# Shaping a minibinder for a Chloroflexota phosphoribosyltransferase domain-containing protein

The surface this binder covers runs from an exposed tryptophan, across helices bearing acidic and hydrophobic side chains, to the edge of a strand. It belongs to a phosphoribosyltransferase domain-containing protein from Chloroflexota.

Target sequence: MRREILTWNDVDQLIDHLIPQFEVEFDALVLITHGGLIPGGMLAEALKVNDIFIAAVDFPNELEAEKQRERARLLAWPKFLQFPDESLLRGRRILVVDDVWGSGRTMTAVKNRVTASGGIAYTCVLHFNPYRSLFGTLRPDYYAAITDAYIVYPWEIKRGPEAVLLRDF

The 71-residue minibinder meets it mainly through its first and third helices.

Starting sequence: MSKKFTEEEKERILNDYLGSLSEAKPKTQEELEEIVKALEAVIEAINIENERMRERLIKGFKKVLEAYLKQ

Folding the sequences together gives this model.
Amino acid sequence: MRREILTWNDVDQLIDHLIPQFEVEFDALVLITHGGLIPGGMLAEALKVNDIFIAAVDFPNELEAEKQRERARLLAWPKFLQFPDESLLRGRRILVVDDVWGSGRTMTAVKNRVTASGGIAYTCVLHFNPYRSLFGTLRPDYYAAITDAYIVYPWEIKRGPEAVLLRDF
Amino acid sequence: MSKKFTEEEKERILNDYLGSLSEAKPKTQEELEEIVKALEAVIEAINIENERMRERLIKGFKKVLEAYLKQ
């Protein structure tokens, strides 16, 4: 699979591509960790949304789940490690933000939880990969780009010896 | 005055700081303000010319840190 490495300017342009797509005002954002944190913060500032909440989801037995994904993928129960109180979401328009829709399972789990909390969920990513999605024709409500590549965002570039030296200013 | 940082160096410095800060979970408002001041200082020092991106990175990340404090 091809890897595509992005710069911070590329990310800013992806954010700028998303902004005109939003046809409603959102009351709050729910940012999915960790990939949604930086794009979510950038969107929150661009849209002037001040209510921001964090969602963290784990799918149990990742090694076992990888072997069993073909049979039980849609039946796997997500574990929410962090999620806002439902009273903060009820009756509100909520933009759920992540960096990429690969399989789509994390975004779908968070969307379903927001809906179960009485919120009106809208889904947003920087990249949508329809070739890896587990959900047929389902897609995010908003995306900046479609991809068939593995995307490497600037915040995912792991620190090496050079990065350590820069931090030791 | 000569240029302090190449575009590649700016990218690397920013990757390091924002990548590390995305894992930061300040426990007090004082810690949050210290983290934001550090980010502001880095962005100023490397002279990012894109004002829109500067604003989104600094103010947007501050909102994320505030969310961690409240939640």
């Amino acid at each position: 699979m091809r890897r595509e490495i992005l710069t911070w300017n590329d990310v800013d342009q992806l954010i700028d591509h998303l902004i005109p797509q939003f046809e409603v005002e959102f009351d709050a954002l729910v940012l999915i960790t960790h990939g949604g944190l930086i794009p979510g913060g950038m969107l929150a500032e661009a849209l002037k949304v001040n209510d921001i909440f964090i969602a963290a989801v784990d799918f149990p037995n990742e090694l076992e789940a990888e072997k069993q994904r073909e049979r039980a993928r849609l039946l796997a129960w997500p574990k929410f490690l962090q999620f806002p109180d439902e009273s903060l979401l009820r009756g509100r328009r909520i933009l759920v933000v992540d960096d990429v829709w690969g399989s789509g399972r994390t975004m779908t789990a968070v969307k379903n939880r927001v809906t179960a909390s009485g919120g009106i969920a809208y889904t947003c990513v920087l990249h949508f990969n329809p070739y890896r999605s587990l959900f047929g024709t389902l897609r995010p409500d908003y995306y900046a780009a479609i991809t068939d590549a593995y995307i490497v965002y600037p915040w995912e570039i792991k620190r090496g010896p050079e990065a350590v030296l820069l931090r030791d200013f | 005055m000569s240029k302090k940082f190449t575009e590649e160096e700016k990218e690397r410095i920013l990757n390091d700081y924002l990548g590390s800060l995305s894992e930061a979970k300040p426990k007090t408002q004082e810690e949050l303000e210290e983290i934001v001041k550090a980010l502001e200082a880095v962005i100023e020092a490397i002279n990012i010319e894109n004002e829109r991106m500067r604003e989104r990175l600094i103010k947007g990340f501050k909102k994320v840190l505030e969310a961690y404090l409240k939640q």

Every verdict on binding here is computed from structures that are themselves predicted, not measured. Each step alters the incumbent, the best design so far, and is compared with it. Target residues are marked as such; all others are the binder's.

## p.Leu18Ile + p.Gly19Tyr + p.Val64Leu

Q: What follows from changing these residues in both contacting helices?

A: The predicted effect is negative, so the starting design stays. Ile18 and Leu64 keep their predecessors' partners, target Trp8 and Leu37, and Tyr19 reaches target Lys158. However, helix 3 loses packing against target Met42 and Ile54, perhaps because added bulk disturbs its seating.

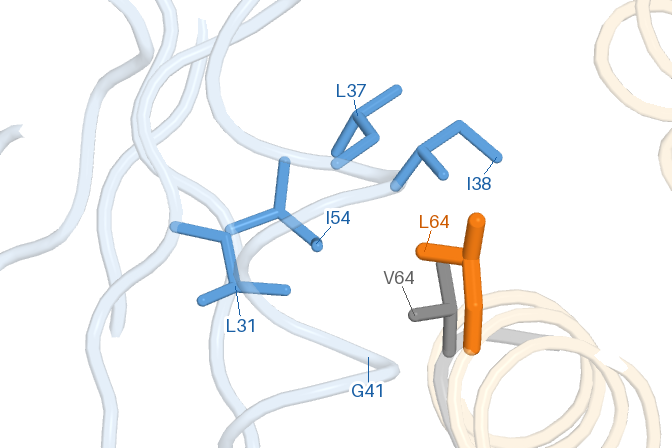
The p.Val64Leu change near target Leu37 and Ile38, with the old side chain gray, the new orange and target residues blue. Throughout, dashed lines are the polar contacts of just the one model drawn; the text follows the consensus of the predictions, so the two can differ.

## p.Ile43Val + p.Leu65Lys + p.Ala67Gly

Q: How does the design fare with less hydrophobic side chains here?

A: The changes have a strongly negative predicted effect and are dropped. Ala67 rests against target Ile52 and Ile54, whereas glycine hardly reaches the strand, and the binder shifts. Positions 43 and 65 have no stable target contact, so any harm there may come through the binder's fold.

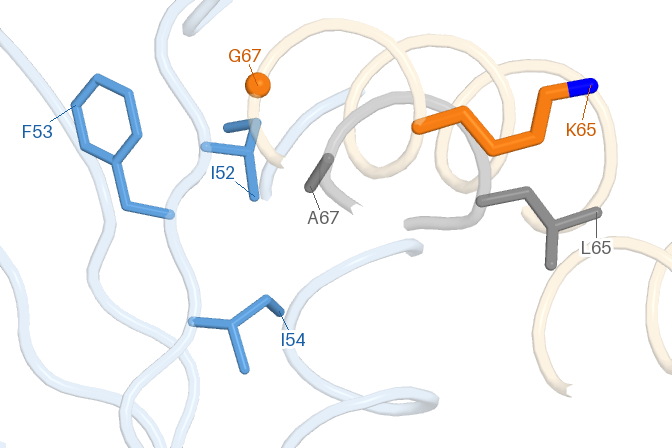
The p.Ala67Gly + p.Leu65Lys changes, with target Ile52, Phe53 and Ile54.

## p.Asn15Ser + p.Arg52Lys

Q: What comes of these conservative swaps?

A: The predicted effect is positive, making this the incumbent. Ser15 keeps asparagine's hydrogen bond to target Trp8 and adds one to the backbone of target Pro154. Lys52 preserves the salt bridges to target Asp12 and Asp16. The new bond is a plausible cause, though neither change is tested alone.

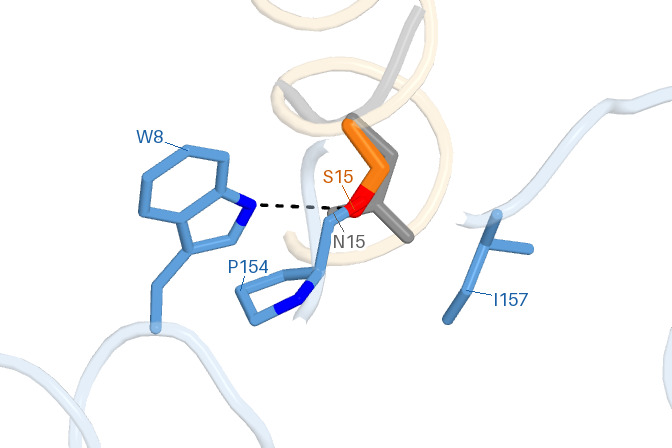
The p.Asn15Ser change beside target Trp8 and Pro154.

## p.Asn50Trp + p.Lys63Val

Q: What if these polar residues become hydrophobic?

A: The prediction turns sharply negative, and the incumbent stands. Asn50 hydrogen-bonds to target Asn9 and Asp12, while Lys63 pairs with target Glu45 and bonds to the backbone of target Ala44 and Val49. Valine's side chain can do neither, but the variant cannot be placed reliably, leaving its contacts unknown.

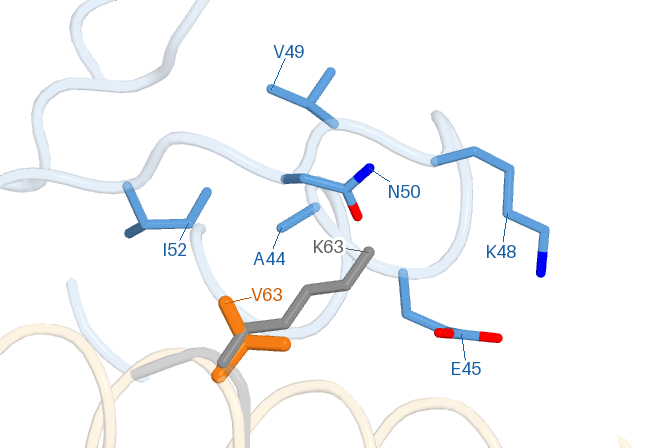
The p.Lys63Val change among target Ala44, Glu45 and Val49.

## p.Glu11Phe + p.Arg12Thr + p.Ser15Leu

Q: How does a less polar first helix perform?

A: Its predicted effect is strongly negative, and it is discarded. Phe11 and Leu15 both touch target Trp8, but the hydrogen bonds of Glu11 and Ser15 vanish, and Leu14 and Leu18 lose that ring. Greasy contact seems a poor substitute for bonds that position the helix.

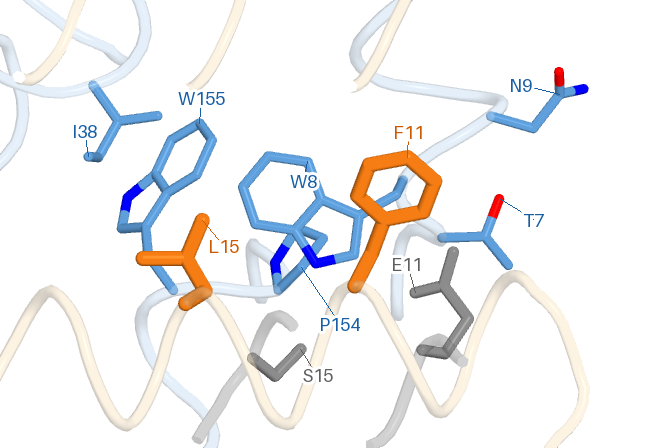
The p.Ser15Leu + p.Glu11Phe changes around target Trp8 and Pro154.

## p.Glu11Gln + p.Gln71Phe

Q: What happens with an amide at 11 and a ring at the tail?

A: A large negative effect is predicted, so neither is kept. Gln11 retains glutamate's contacts. Phe71 loses target Ile54, including a backbone hydrogen bond, and the binder's Asn50 loses its hydrogen bonds too. These contacts do not clearly explain so large a drop.

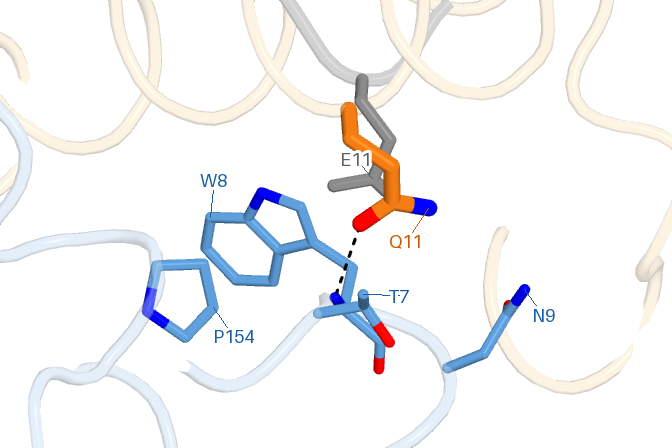
The p.Glu11Gln change beside target Thr7 and Trp8.

## p.Leu14Phe + p.Lys59Arg

Q: How do larger side chains of similar character fare?

A: The predicted effect is heavily negative, leaving the incumbent in place. Phe14 still meets target Trp8, and Arg59 gains a salt bridge to target Glu45. Meanwhile, Asn50 and Met53 lose target Asn9, and Lys52 loses its bridge to target Asp12, suggesting that a local gain costs fit elsewhere.

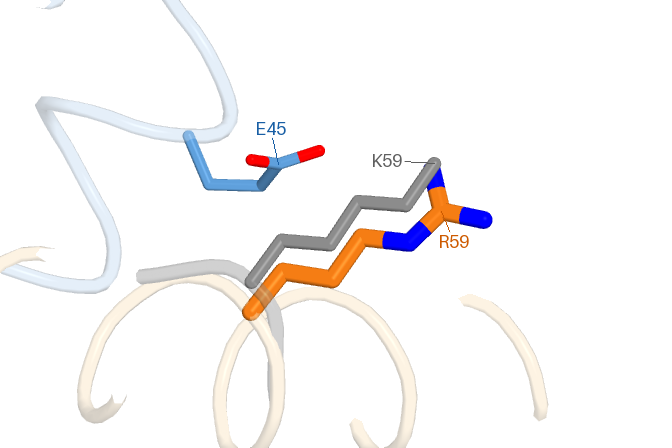
The p.Lys59Arg change beside target Glu45.

## p.Arg12Trp + p.Met53Leu + p.Gln71Tyr

Q: What do two aromatic residues and a leucine bring?

A: The predicted effect is about neutral, and they are not adopted. Trp12 lies against target Arg159 without arginine's like charge. Leu53 keeps target Trp8 and Asp12, but Tyr71 only grazes the strand that glutamine bonds to. Gains and losses may cancel.

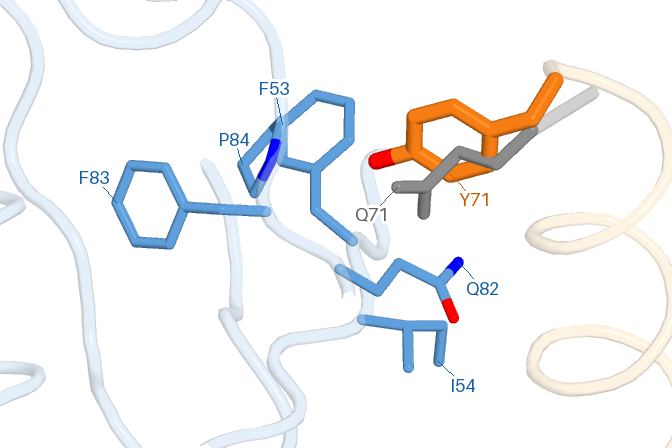
The p.Gln71Tyr change near target Ile54, Gln82 and Pro84.

## p.Lys59Glu + p.Gln71Met

Q: What results from reversing a charge and ending in methionine?

A: The prediction is essentially unchanged, as the incumbent remains in place. Glu59, like lysine, touches target Glu45. Met71 keeps packing against target Ile54 and Gln82 without glutamine's backbone hydrogen bond, which therefore looks dispensable.

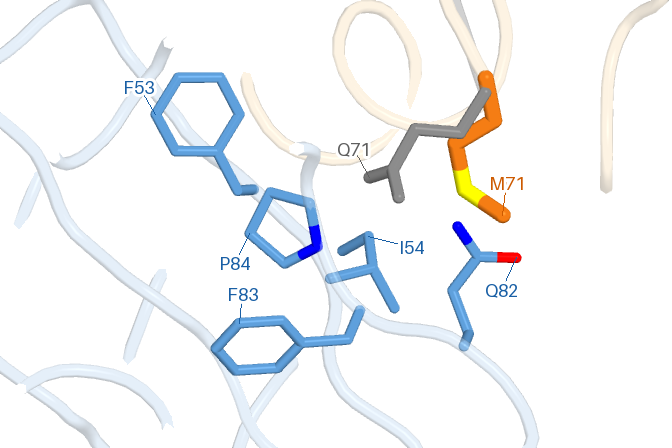
The p.Gln71Met change near target Ile54 and Gln82.

## p.Asp16Tyr + p.Gly60Gln + p.Gln71Ser

Q: Suppose two side chains grow while the last shrinks?

A: The predicted effect is severely negative, and the set is dropped. No dependable placement emerges. In the incumbent, Asp16 touches target Arg159, and Gly60 skims target Gly41, Met42 and Glu45. Glutamine may lack room there, though the cause is not isolated.

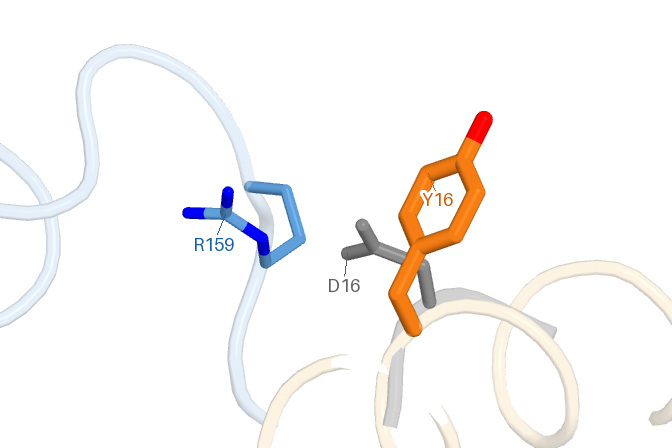
The p.Asp16Tyr change near target Arg159, with the variant overlaid on the earlier design's pose.

## p.Asp16Ala + p.Ala67Glu + p.Gln71Ser

Q: How does an acid at 67 fare alongside two shortened side chains?

A: Strongly negative is the prediction, so the incumbent holds. Ala16 still touches target Arg159, but Ser71 loses target Ile54. Glu67 puts a charge against target Ile52, Phe53 and Ile54, a hydrophobic stretch that probably suits alanine better. Nearby, Lys63 loses part of its hold.

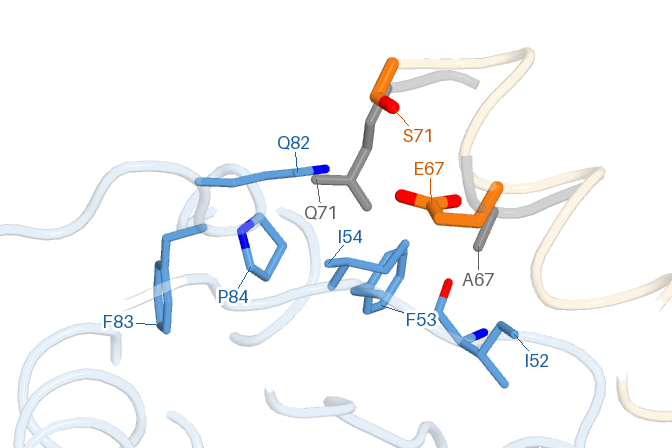
The p.Ala67Glu + p.Gln71Ser changes along target Ile52, Ile54 and Gln82.

## p.Arg12Gln + p.Lys52Arg

Q: What if arginine leaves 12 and returns to 52?

A: The predicted effect is roughly neutral, and neither change carries forward. Gln12 trades contact with target Arg159 for a backbone hydrogen bond to target Ile157. Arg52 makes the same salt bridges as lysine, hinting that the earlier gain owes more to Ser15.

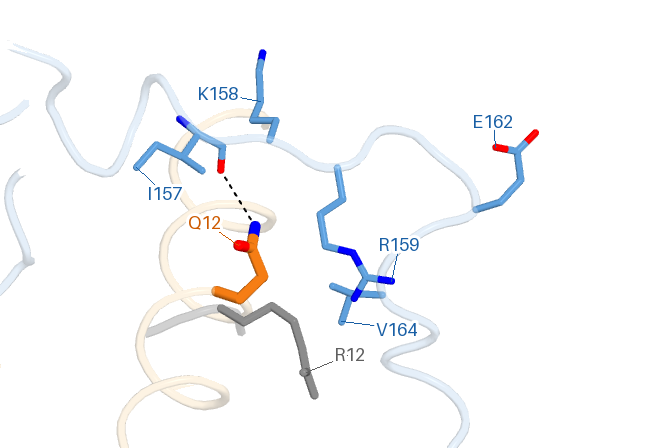
The p.Arg12Gln change near target Ile157 and Arg159.

## p.Lys52His + p.Arg56Asn

Q: What happens when shorter, largely uncharged residues replace this basic pair?

A: A large negative predicted effect rules them out. Both positions lose their salt bridges to target Asp12 and Asp16. Asn56 keeps target Met42 but loses target Ile15. The likely trouble is surrendering charge pairing and packing with nothing at these positions to replace them.

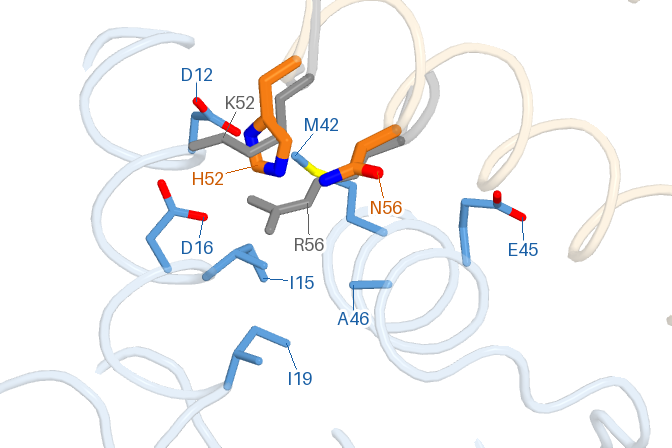
The p.Arg56Asn + p.Lys52His changes facing target Asp12, Ile15 and Asp16.

## p.Glu11Gln + p.Met53Tyr + p.Leu57Gly

Q: What comes of reshaping these neighbours of the target's tryptophan?

A: The predicted effect is deeply negative; the incumbent stays. Glu11, Met53 and Leu57 all touch target Trp8, and Leu57 also meets target Met42. Glycine could leave a cavity and loosen helix 3, but the variant's position is too uncertain to tell.

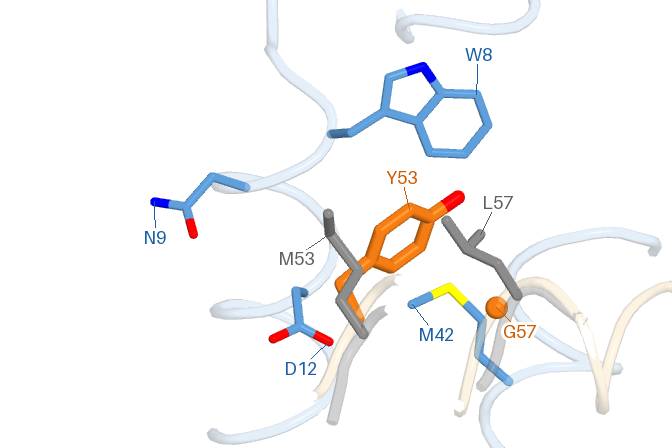
The p.Met53Tyr + p.Leu57Gly changes near target Trp8 and Met42.

## p.Glu55Asn + p.Tyr68Phe

Q: What does removing a charge and a hydroxyl do?

A: The effect is predicted to be near neutral, and the incumbent continues. Asn55 removes a like charge near target Glu45, while Phe68 keeps tyrosine's packing against target Leu37 and Ile54. The hydroxyl appears unnecessary.

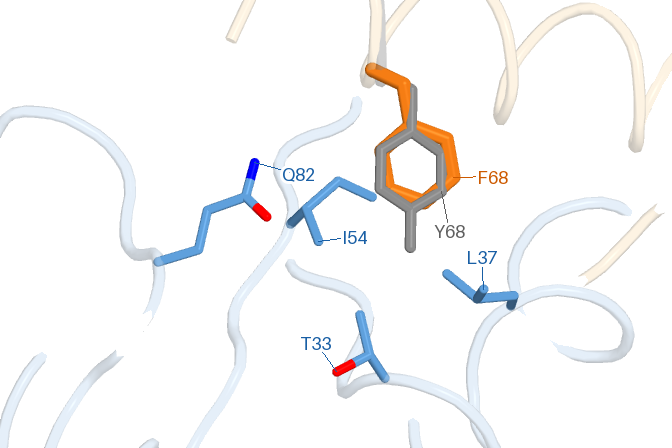
The p.Tyr68Phe change beside target Leu37 and Ile54.

## p.Leu18Met + p.Ser20Thr + p.Arg56Tyr

Q: How does a ring at 56 fare with two milder swaps in helix 1?

A: Together they have a positive predicted effect and join the incumbent. Tyr56 gives up arginine's salt bridges but keeps target Ile15 and Met42 and adds target Glu45 and Ala46. Met18 holds target Trp8 and also reaches target Ile38; position 20 still has no lasting contact. Broader packing plausibly outweighs the lost charge pairs, though the credit belongs to the set.

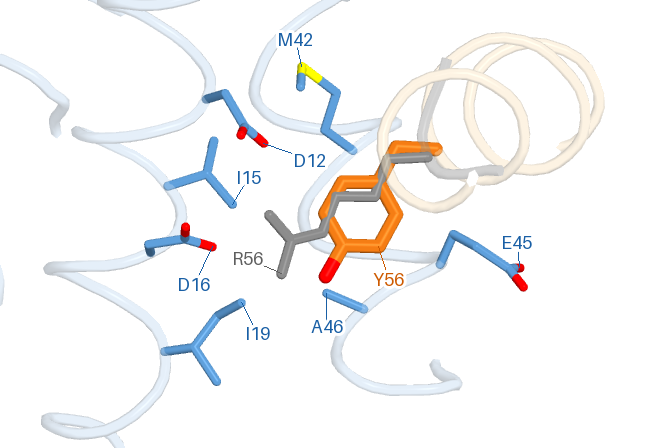
The p.Arg56Tyr change among target Ile15, Met42, Glu45 and Ala46.

## p.Gln29Glu + p.Met53Phe + p.Ile58Val

Q: What follows from phenylalanine at 53 with these two other changes?

A: The predicted effect is close to neutral, so the incumbent is retained. Phe53 matches methionine's contacts with target Trp8, Asp12 and Met42, suggesting room for either hydrophobic shape. Positions 29 and 58 make no persistent target contact before or after.

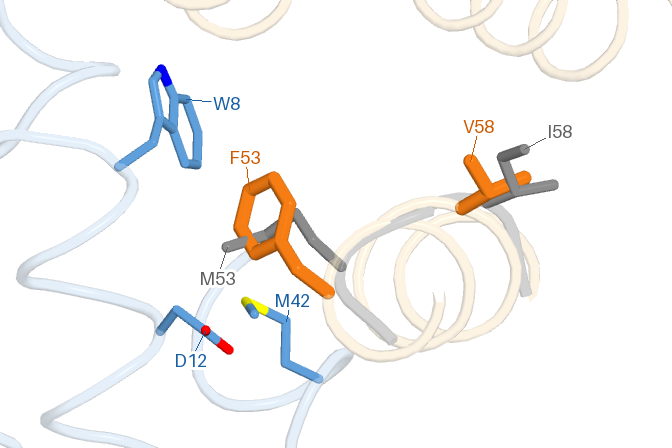
The p.Met53Phe + p.Ile58Val changes, with target Trp8, Asp12 and Met42.

## The resulting design and what the target wants

The best design carries p.Asn15Ser + p.Leu18Met + p.Ser20Thr + p.Arg52Lys + p.Arg56Tyr. Relative to the start, the predicted effect is strongly positive, and the interface is modelled with confidence.

Final sequence: MSKKFTEEEKERILSDYMGTLSEAKPKTQEELEEIVKALEAVIEAINIENEKMREYLIKGFKKVLEAYLKQ

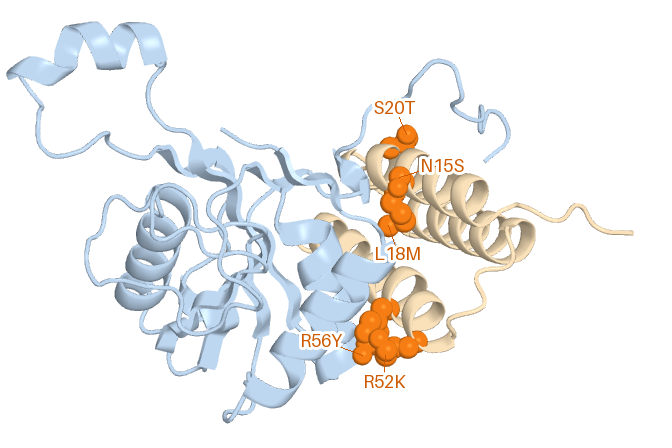
The final complex, with the target pale blue, the binder pale orange and side chains that differ from the start as orange spheres.

Because changes come in groups, preferences at single positions remain inferences. The predictions favor surrounding target Trp8 with hydrogen-bonding Glu11 and Ser15 and hydrophobic side chains at 14, 18, 53 and 57. Along helix 3, they favor lysine or arginine at 52 facing target Asp12 and Asp16, a large residue such as tyrosine at 56 spanning target Ile15 and Met42, Lys63 bonding to the target backbone, and small, nonpolar Ala67 against the strand. Positions 12, 55 and 71 look more forgiving, and 68 accepts tyrosine or phenylalanine.

The predictions disfavor sets that make 11, 15, 50 or 63 hydrophobic, enlarge 14, 60 or 64, shorten 52 and 56 together, put glycine at 57 or 67, or place an acid at 67.